# Reading a nanobody interface on a bacterial DUF1659 protein

The target, a bacterial DUF1659 domain-containing protein (possibly one domain of it): MAVVEKDKNTQILYKVQTGTSAGDNSPTYSTRTLSNISPDITTADALELGQAVGSLQKFPLGSVYLRNTVEVVAGE

The starting binder, a 113-residue nanobody: DVQLVESGGGLVQPGGSLRLSCAASESISTIIYMAWYRQGPGEQRELVAVIFGGDQQKYADSVKGRFTISRDNAKNMVYLLMSNLRPEDTAVYYCNRGITGPWGQGTQVTVSS

Modelled complex:
Amino acid sequence: MAVVEKDKNTQILYKVQTGTSAGDNSPTYSTRTLSNISPDITTADALELGQAVGSLQKFPLGSVYLRNTVEVVAGE
Amino acid sequence: DVQLVESGGGLVQPGGSLRLSCAASESISTIIYMAWYRQGPGEQRELVAVIFGGDQQKYADSVKGRFTISRDNAKNMVYLLMSNLRPEDTAVYYCNRGITGPWGQGTQVTVSS
């Protein structure tokens, strides 16, 4: 019996620095999400889009992530 | 590669409106995102607007509320509707599907009284 993926949902997450930790002054980040991203997006295009959108807002951009969520089910 | 041709620029007075067009050589329904950039005299090229995920849009703060990016998949067109134009909007406007080029010739927008 094969296991198949279905209902792939793709998001880009990007972090923006909104503050610093009071304890050690390390950066603290808020995560922002771009939803309804094509599941065919390459990692290069995801980084470009995250950086492009990040440049449109005032907080320093941190990391960009590509998040894929799939349901795994038994195949027929 | 997708080829993109900008048009619709011109000379307009402050407070005026203009619609820029970007004609694509391939179907834009499969393109992950499209964007408008601009480059003013002596300035670096800056992102103005992006459309992605079907119909989601993000804008630079300097144009938010005045510019609208949209697309028409049937015509393979991306648009930038610019309203309440200001002298600081003067620039060459480029459309692109990324930031790495190649860049087209762009379309000049000049806002001057």
């Amino acid at each position: 019996m094969a296991v198949v993926e279905k209902d792939k949902n793709t998001q880009i997450l990007y972090k923006v620095q909104t503050g610093t930790s009071a304890g050690d002054n390390s950066p603290t980040y808020s995560t922002r999400t771009l939803s309804n991203i094509s599941p065919d997006i390459t990692t290069a295009d995801a980084l470009e889009l995250g950086q492009a959108v990040g440049s449109l807002q005032k907080f320093p951009l941190g990391s960009v992530y590509l998040r894929n969520t799939v349901e795994v089910v038994a195949g027929e | 590669d997708v080829q993109l041709v900008e048009s619709g620029g011109g000379l307009v007075q402050p407070g005026g409106s203009l619609r820029l067009s970007c004609a694509a050589s391939e179907s834009i329904s499969t393109i992950i995102y499209m964007a408008w950039y601009r480059q003013g005299p002596g300035e670096q090229r800056e992102l103005v607007a992006v459309i992605f995920g079907g119909d989601q849009q993000k804008y630079a703060d300097s144009v938010k509320g005045r510019f609208t990016i949209s697309r028409d998949n049937a015509k393979n067109m991306v648009y930038l509707l610019m309203s309440n134009l200001r002298p600081e909007d003067t620039a060459v406007y480029y459309c692109n599907r990324g930031i790495t080029g190649p860049w087209g010739q762009g379309t000049q927008v000049t806002v001057s009284s």

The site on the target has a helical part, with acidic Asp45 and Glu48 beside Leu49, Gln51, Ala52, Val53, Ser55 and Leu56. It also includes Leu34 on a strand and the loop residues Ser35, Asn36, Ile37, Ser38 and Ile41. Numbering is sequential along each chain and follows no antibody scheme.

All structures and binding outcomes here are predictions from a computer model's scoring of the interface, not measurements. Every replacement is in the binder, and each mutant is built on and compared with the reference, the best design so far.

## CDR1 and CDR2 against the helix and loop

The first mutant is Gly53Leu/Lys58Thr/Tyr59Arg. In the starting design, Lys58 rests on the target's Val53, while Gly53 and Tyr59 only graze its Asn36 and Leu56, respectively. The mutant is inferior by the score. The model cannot place it with confidence, so no contacts show which replacement is responsible.

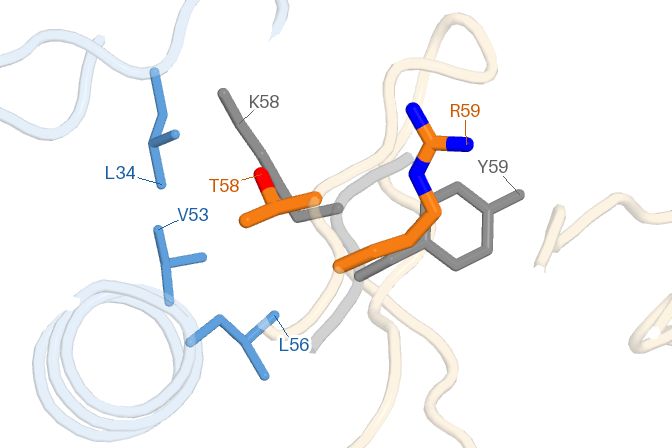
Lys58Thr and Tyr59Arg near the target's Leu34, Val53 and Leu56, with old side chains gray, new ones orange and target residues blue. Only one of the repeated predictions is pictured each time, with dashes for its possible hydrogen bonds; only those that persist from model to model count as bonds in the text.

Tyr33Ser/Lys58Arg/Gly98Thr alters Lys58 again, along with Tyr33, which hydrogen-bonds to the target's Glu48 and lies against both it and Leu49, and Gly98, which brushes Glu48. The score is about level. Ser33 hardly reaches Leu49, but Arg58 keeps the Val53 contact, Thr98 meets Glu48, and the binder's Ile99 gains the target's Ala52. Gains in CDR3 may offset the lost ring.

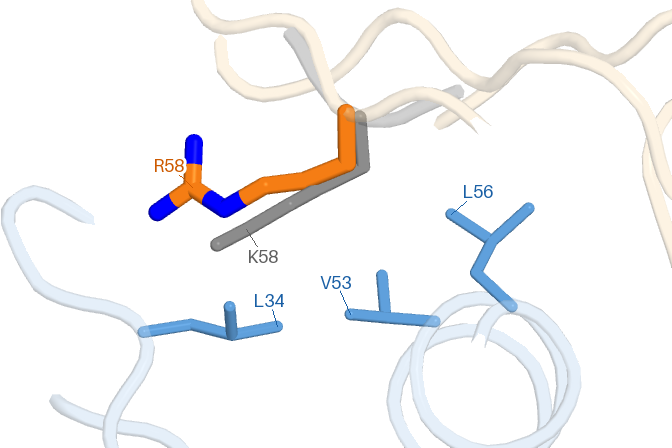
Lys58Arg with the target's Leu34, Val53 and Leu56.

Tyr33Phe removes only the hydroxyl from the ring that contacts the target's Glu48 and Leu49. This is computed to be favorable, and the mutant becomes the reference. Phe33 covers both residues plus Ala52, and the binder's Ile99 now reaches the target's Gln51 and Ala52. The hydrogen bond disappears, as does a salt bridge from the binder's Arg97 to the target's Asp45. Closer nonpolar packing apparently outweighs both losses.

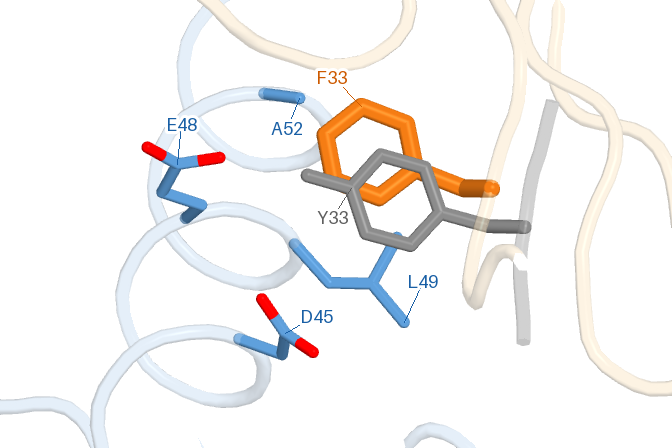
Tyr33Phe with the target's Asp45, Glu48, Leu49 and Ala52.

Gly53Ser adds a small polar side chain where glycine skims the target's Asn36. By the model, binding is about as likely as before, and the reference stands. Ser53 touches the target's Ile37 and hydrogen-bonds to the backbone of its Ser38. Such a bond may do little more than replace one to water.

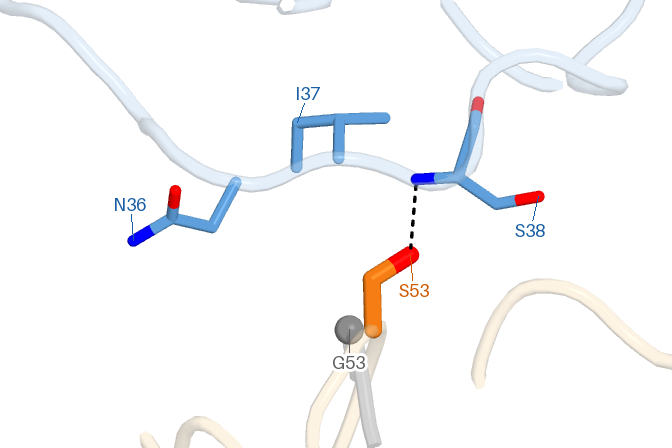
Gly53Ser with the target's Asn36, Ile37 and Ser38.

Val50Ala trims a CDR2 residue in light contact with the target's Leu49, Val53 and Leu56. The mutant is far less likely to bind, by the model, and has no reliable pose. Valine may fill space against this hydrophobic patch or support neighboring binder side chains. Faint contacts evidently do not make a residue dispensable.

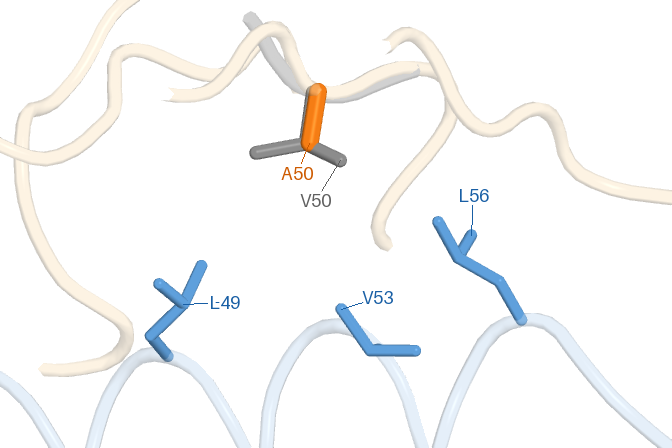
Val50Ala with the target's Leu49, Val53 and Leu56.

## CDR3 at the acidic patch, and the surrounding positions

In Ile31Phe/Gly98Arg/Ile99Leu, the original Ile31 has no steady contact, Gly98 grazes the target's Glu48, and Ile99 lies on its Gln51 and Ala52. The combination is superior by the score and is carried forward. Arg98 forms salt bridges with the target's Asp45 and Glu48. Leu99 retains isoleucine's contacts, packs against Glu48 and adds a backbone hydrogen bond to it, while Phe31 makes no lasting contact. The binder's Ile32 and Val50 also settle onto the target's Leu49 and Leu56, respectively. Charge pairing is a plausible contributor, though no replacement is tested alone.

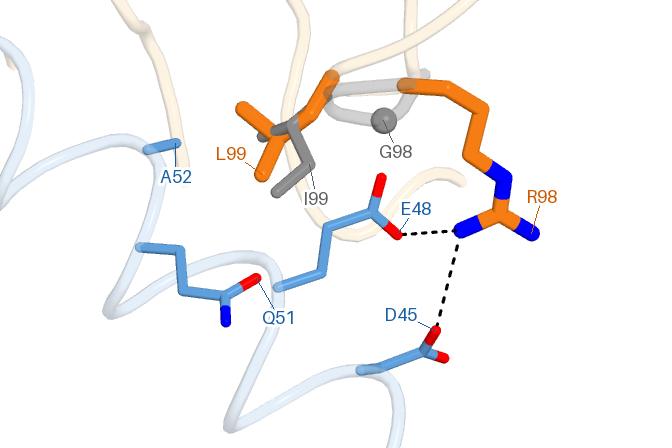
Ile99Leu and Gly98Arg with the target's Asp45, Glu48, Gln51 and Ala52.

Tyr59Val shrinks a residue that just reaches the target's Leu56. The computed effect is neutral, so Tyr59 stays. Valine makes the same marginal contact, suggesting that the ring contributes little.

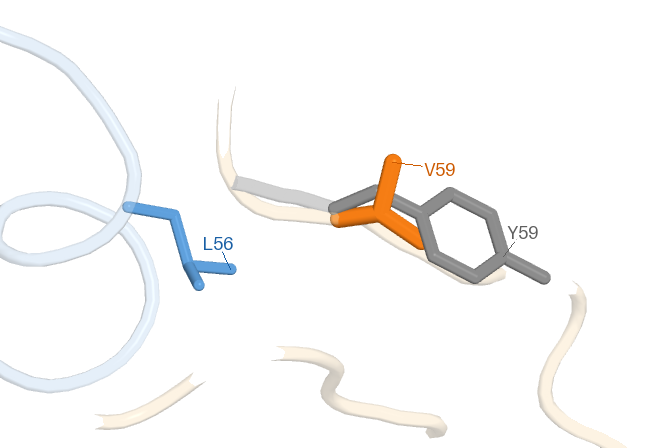
Tyr59Val with the target's Leu56.

Phe33Asp/Gly53Leu/Arg98Ala/Leu99Phe changes the ring on the target's Glu48, Leu49 and Ala52, the glycine near its Asn36, and both CDR3 residues that engage its Glu48. The result is computed to be strongly unfavorable, and no dependable complex emerges. Putting an acid near Glu48 while removing arginine's positive charge could cause repulsion, but the bulkier residues at 53 and 99 might also clash.

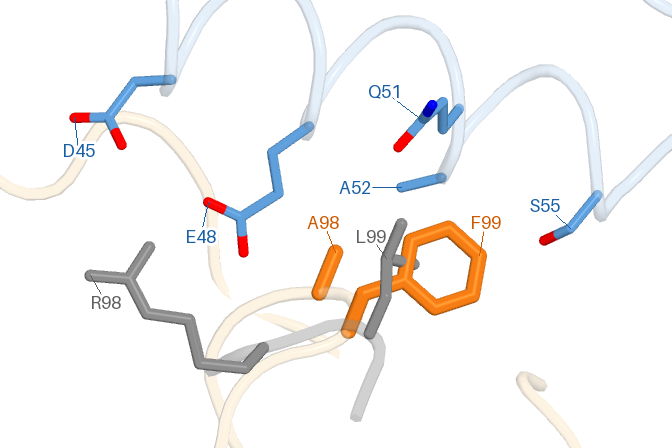
Leu99Phe and Arg98Ala with the target's Asp45, Glu48, Gln51, Ala52 and Ser55.

Phe52Asp/Arg98Tyr/Leu99Ile pairs changes at the same CDR3 positions with one at Phe52, which sits on the target's Leu34, Ile37 and Leu49. By the score, this mutant is far inferior. Asp52 scarcely touches that cluster, Tyr98 leans on Glu48 without salt bridges, and Ile99 loses Gln51. A carboxylate is probably a poor partner for three hydrophobic side chains, and the lost charge pairing may add to the cost.

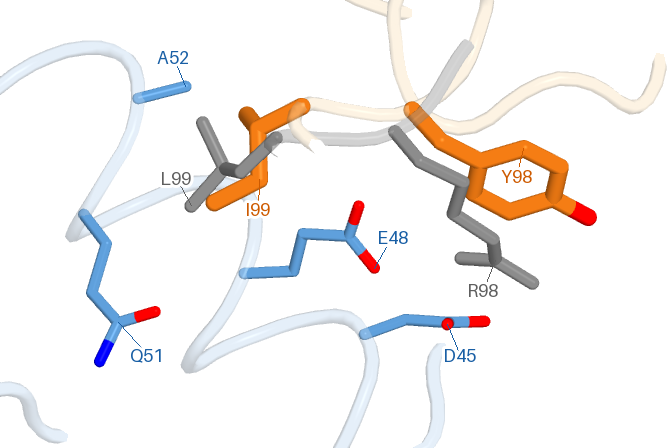
Leu99Ile and Arg98Tyr with the target's Asp45, Glu48, Gln51 and Ala52.

Phe33Leu puts a branched aliphatic side chain in place of the ring spanning the target's Glu48, Leu49 and Ala52. Binding becomes less likely, by the model. Leu33 holds only Leu49, so hydrophobicity alone seems unable to match the ring's breadth.

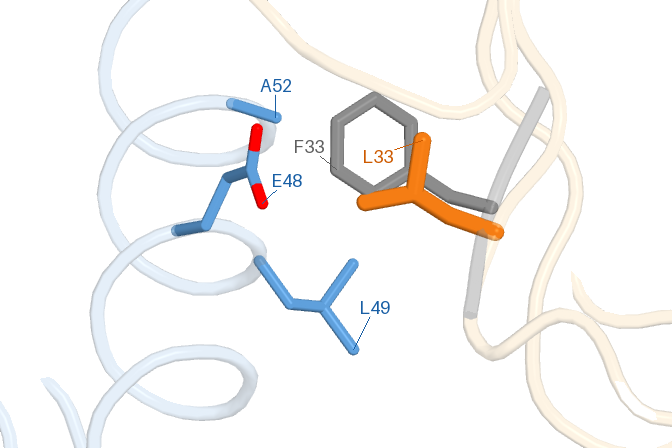
Phe33Leu with the target's Glu48, Leu49 and Ala52.

Gly54Leu adds bulk at a CDR2 position with no steady target contact. The score hardly moves, and the reference keeps glycine. Leu54 does reach the target's Asn36, but a polar loop residue presumably offers leucine little reward.

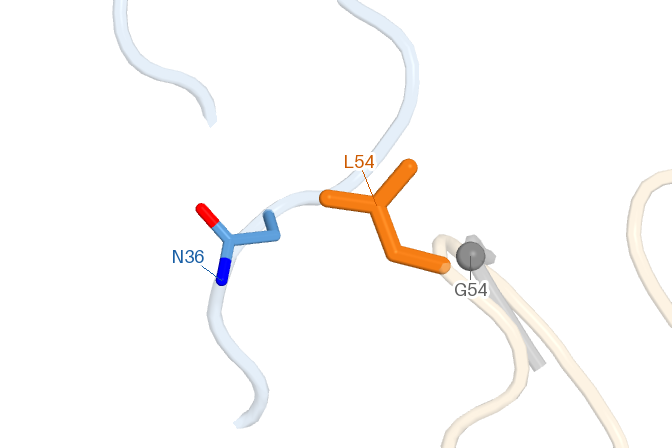
Gly54Leu with the target's Asn36.

## Position 32 and its neighbors near Asp45

Ile32Pro/Phe52Tyr/Arg98Ser/Thr100Lys involves Ile32, which contacts the target's Ile41, Asp45 and Leu49, as well as Phe52 on the hydrophobic cluster, the salt-bridging Arg98, and Thr100, which has no regular partner. The set is computed to be unfavorable. Tyr52 preserves phenylalanine's contacts, but Pro32 loses Leu49, and Ser98 and Lys100 only brush Glu48. The binder's Phe33 and Val50 also slip off the target's Ala52 and Leu56. Lysine at 100 does not appear to stand in for arginine at 98.

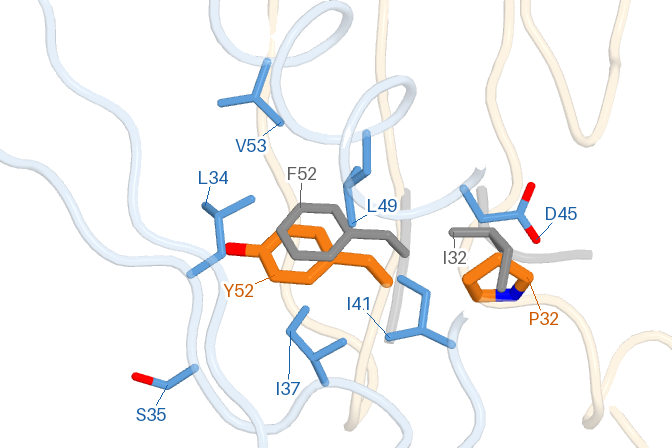
Phe52Tyr and Ile32Pro with the target's Leu34, Ser35, Ile37, Ile41, Asp45, Leu49 and Val53.

Ile32Val/Gly54Arg/Arg98Ser shortens that same isoleucine, alters the contact-free Gly54 and replaces the arginine paired with the target's Asp45 and Glu48. The model rates it less likely to bind. Val32 loses the target's Ile41, Arg54 finds no steady partner, and Ser98 merely grazes Glu48. The missing salt bridges are a suspect shared with the previous mutant, although both also change position 32.

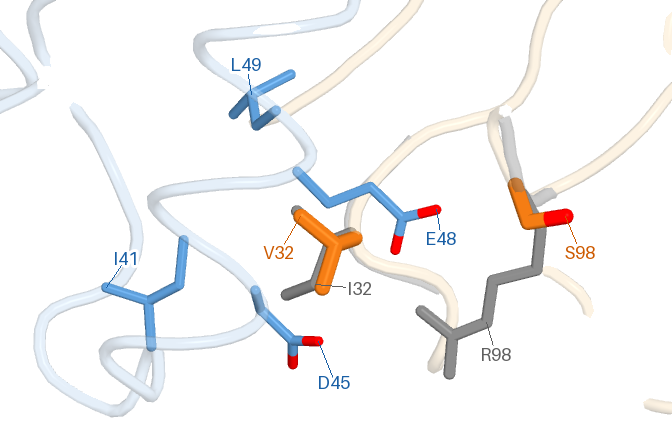
Ile32Val and Arg98Ser with the target's Ile41, Asp45, Glu48 and Leu49.

Ile32Leu moves the branch point of the side chain touching the target's Ile41, Asp45 and Leu49. It proves inferior by the score. Leu32 gives up Ile41, and the binder's Arg98 loses its salt bridge to Asp45. Leucine's shape may disturb that neighboring charge pair.

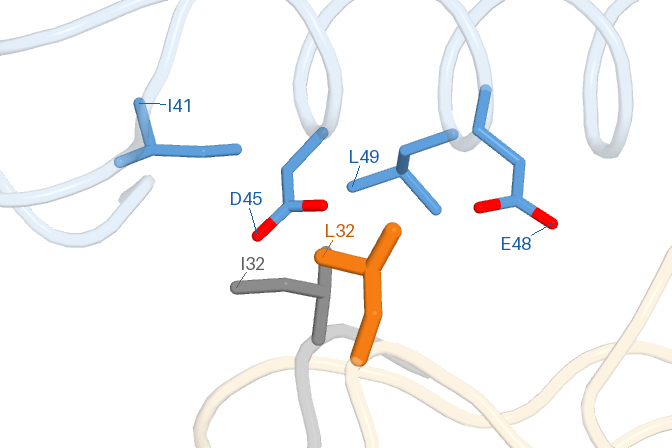
Ile32Leu with the target's Ile41, Asp45, Glu48 and Leu49.

Thr30Asn/Ile32Ala/Gly53Ser/Gln57Thr takes in Ile32 with its three contacts, Gly53 beside the target's Asn36, and two residues without steady contacts. This mutant is more likely to bind, by the model, and becomes the reference. Ala32 touches only the target's Asp45, Ser53 again engages its Ile37 and Ser38 backbone, and Asn30 and Thr57 stay clear. Serine alone was neutral in an earlier reference, and the contacts do not readily explain the gain. They do show that a large residue at 32 is not required.

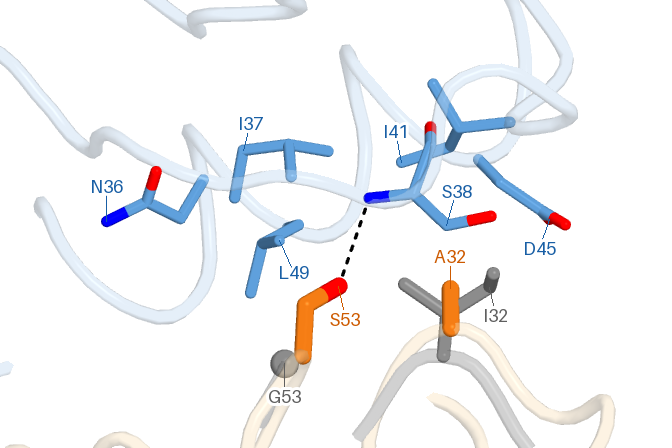
Ile32Ala and Gly53Ser with the target's Asn36, Ile37, Ser38, Ile41, Asp45 and Leu49.

## The aromatic pair and the CDR2 flank

Phe33Leu/Phe52Ile/Gln56Lys/Arg98Leu replaces both rings flanking the target's Leu49, the glutamine hydrogen-bonded to its Ser35 backbone, and the arginine on its acidic pair. The score marks this mutant as greatly inferior, and its placement is uncertain. Phe33Leu was already unfavorable alone, and the other replacements probably remove further packing and polar anchoring.

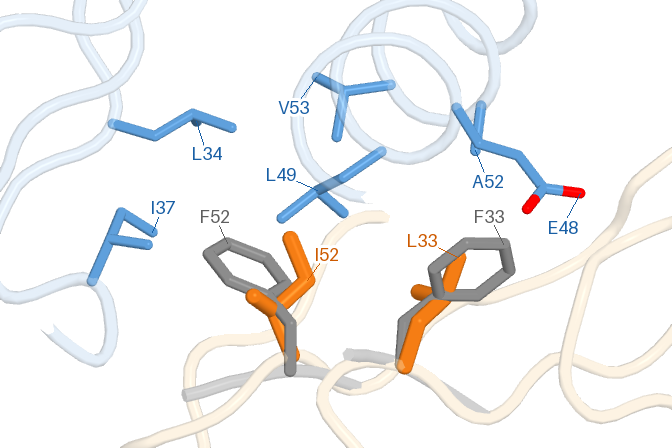
Phe52Ile and Phe33Leu, overlaid on the reference's pose, with the target's Leu34, Ile37, Glu48, Leu49, Ala52 and Val53.

Phe33Tyr/Ser53Gly/Arg98Ser/Leu99Ile changes three residues gathered around the target's Glu48, plus the serine on its Ile37 and Ser38. The model finds binding much less likely. Tyr33 and Ser98 both hydrogen-bond to Glu48, and the binder's Ala32 gains the target's Ile41. However, the salt bridges and Ser38 bond vanish, positions 33 and 99 both lose Ala52, and the binder's Val50 leaves the target's Leu56. Neutral hydrogen bonds to Glu48 seem poor compensation for so much.

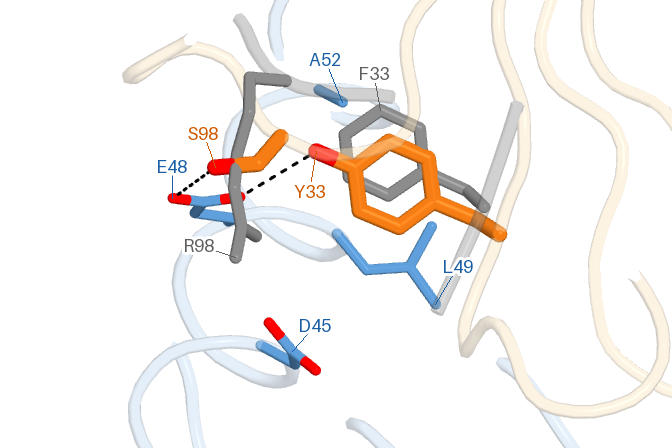
Phe33Tyr and Arg98Ser with the target's Asp45, Glu48, Leu49 and Ala52.

Lys58Asn makes the side chain on the target's Val53 shorter and uncharged. It is computed to be highly unfavorable. Yet Asn58 still touches Val53, and the binder's Ser53 gains a hydrogen bond to the target's Asn36 backbone, so the contacts leave the drop unexplained. Length or positive charge may matter, since arginine here was tolerated within a combination.

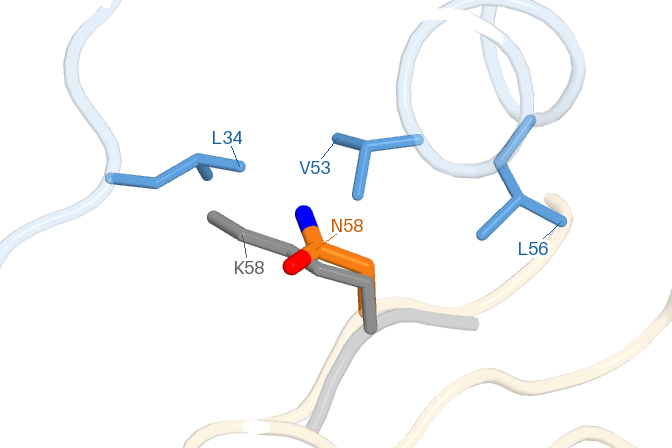
Lys58Asn with the target's Leu34, Val53 and Leu56.

Ala32Gly/Ser53Val/Gln56Thr/Lys58Ile alters the residues contacting, in order, the target's Asp45, Ile37 and Ser38, Ser35, and Val53. This mutant is far inferior by the score and yields no trustworthy pose. Losing lysine may contribute, and three β-branched residues could distort CDR2, but these effects cannot be separated.

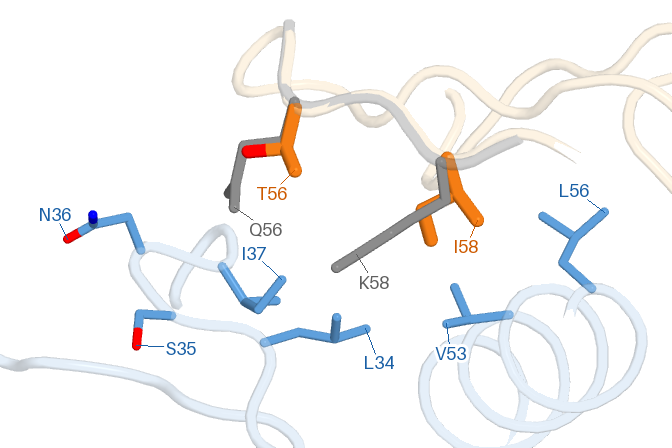
Gln56Thr and Lys58Ile, overlaid on the reference's pose, with the target's Leu34, Ser35, Asn36, Ile37, Val53 and Leu56.

## The whole interface

The best design overall carries Thr30Asn/Ile31Phe/Ile32Ala/Tyr33Phe/Gly53Ser/Gln57Thr/Gly98Arg/Ile99Leu. By the model, it is far more likely to bind than the starting nanobody, and its interface is predicted with confidence.

Its sequence: DVQLVESGGGLVQPGGSLRLSCAASESISNFAFMAWYRQGPGEQRELVAVIFSGDQTKYADSVKGRFTISRDNAKNMVYLLMSNLRPEDTAVYYCNRRLTGPWGQGTQVTVSS

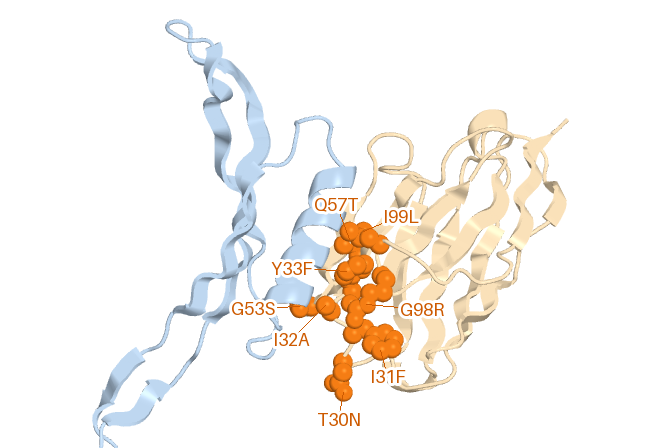
The final complex, with the target pale blue, the binder pale orange and side chains that differ from the start as orange spheres.

The predictions favor a hydrophobic center. The binder's Phe33 spans the target's Glu48, Leu49 and Ala52, and does better than tyrosine or leucine. An aromatic ring at 52 covers the target's Leu34, Ile37 and Leu49. The binder's Val50 and framework Leu47 meet the target's Leu56, although Leu47 is never varied.

Around that center, the model prefers arginine at 98 for the target's Asp45 and Glu48, with leucine at 99 against the helix, though this evidence comes from combined replacements. Position 58 appears to need a long, basic side chain over the target's Val53. The binder's Ser53 and Gln56 offer hydrogen bonds to the target's loop backbone, with unproven individual benefit. Alanine suffices at 32, and positions 54 and 59 show some tolerance.

The predictions argue against alanine at 50, asparagine at 58 and leucine at 32 or 33, each unfavorable alone. With less certainty, they also discourage acids at 33 or 52, bulky residues at 53, and giving up the positive charge at 98.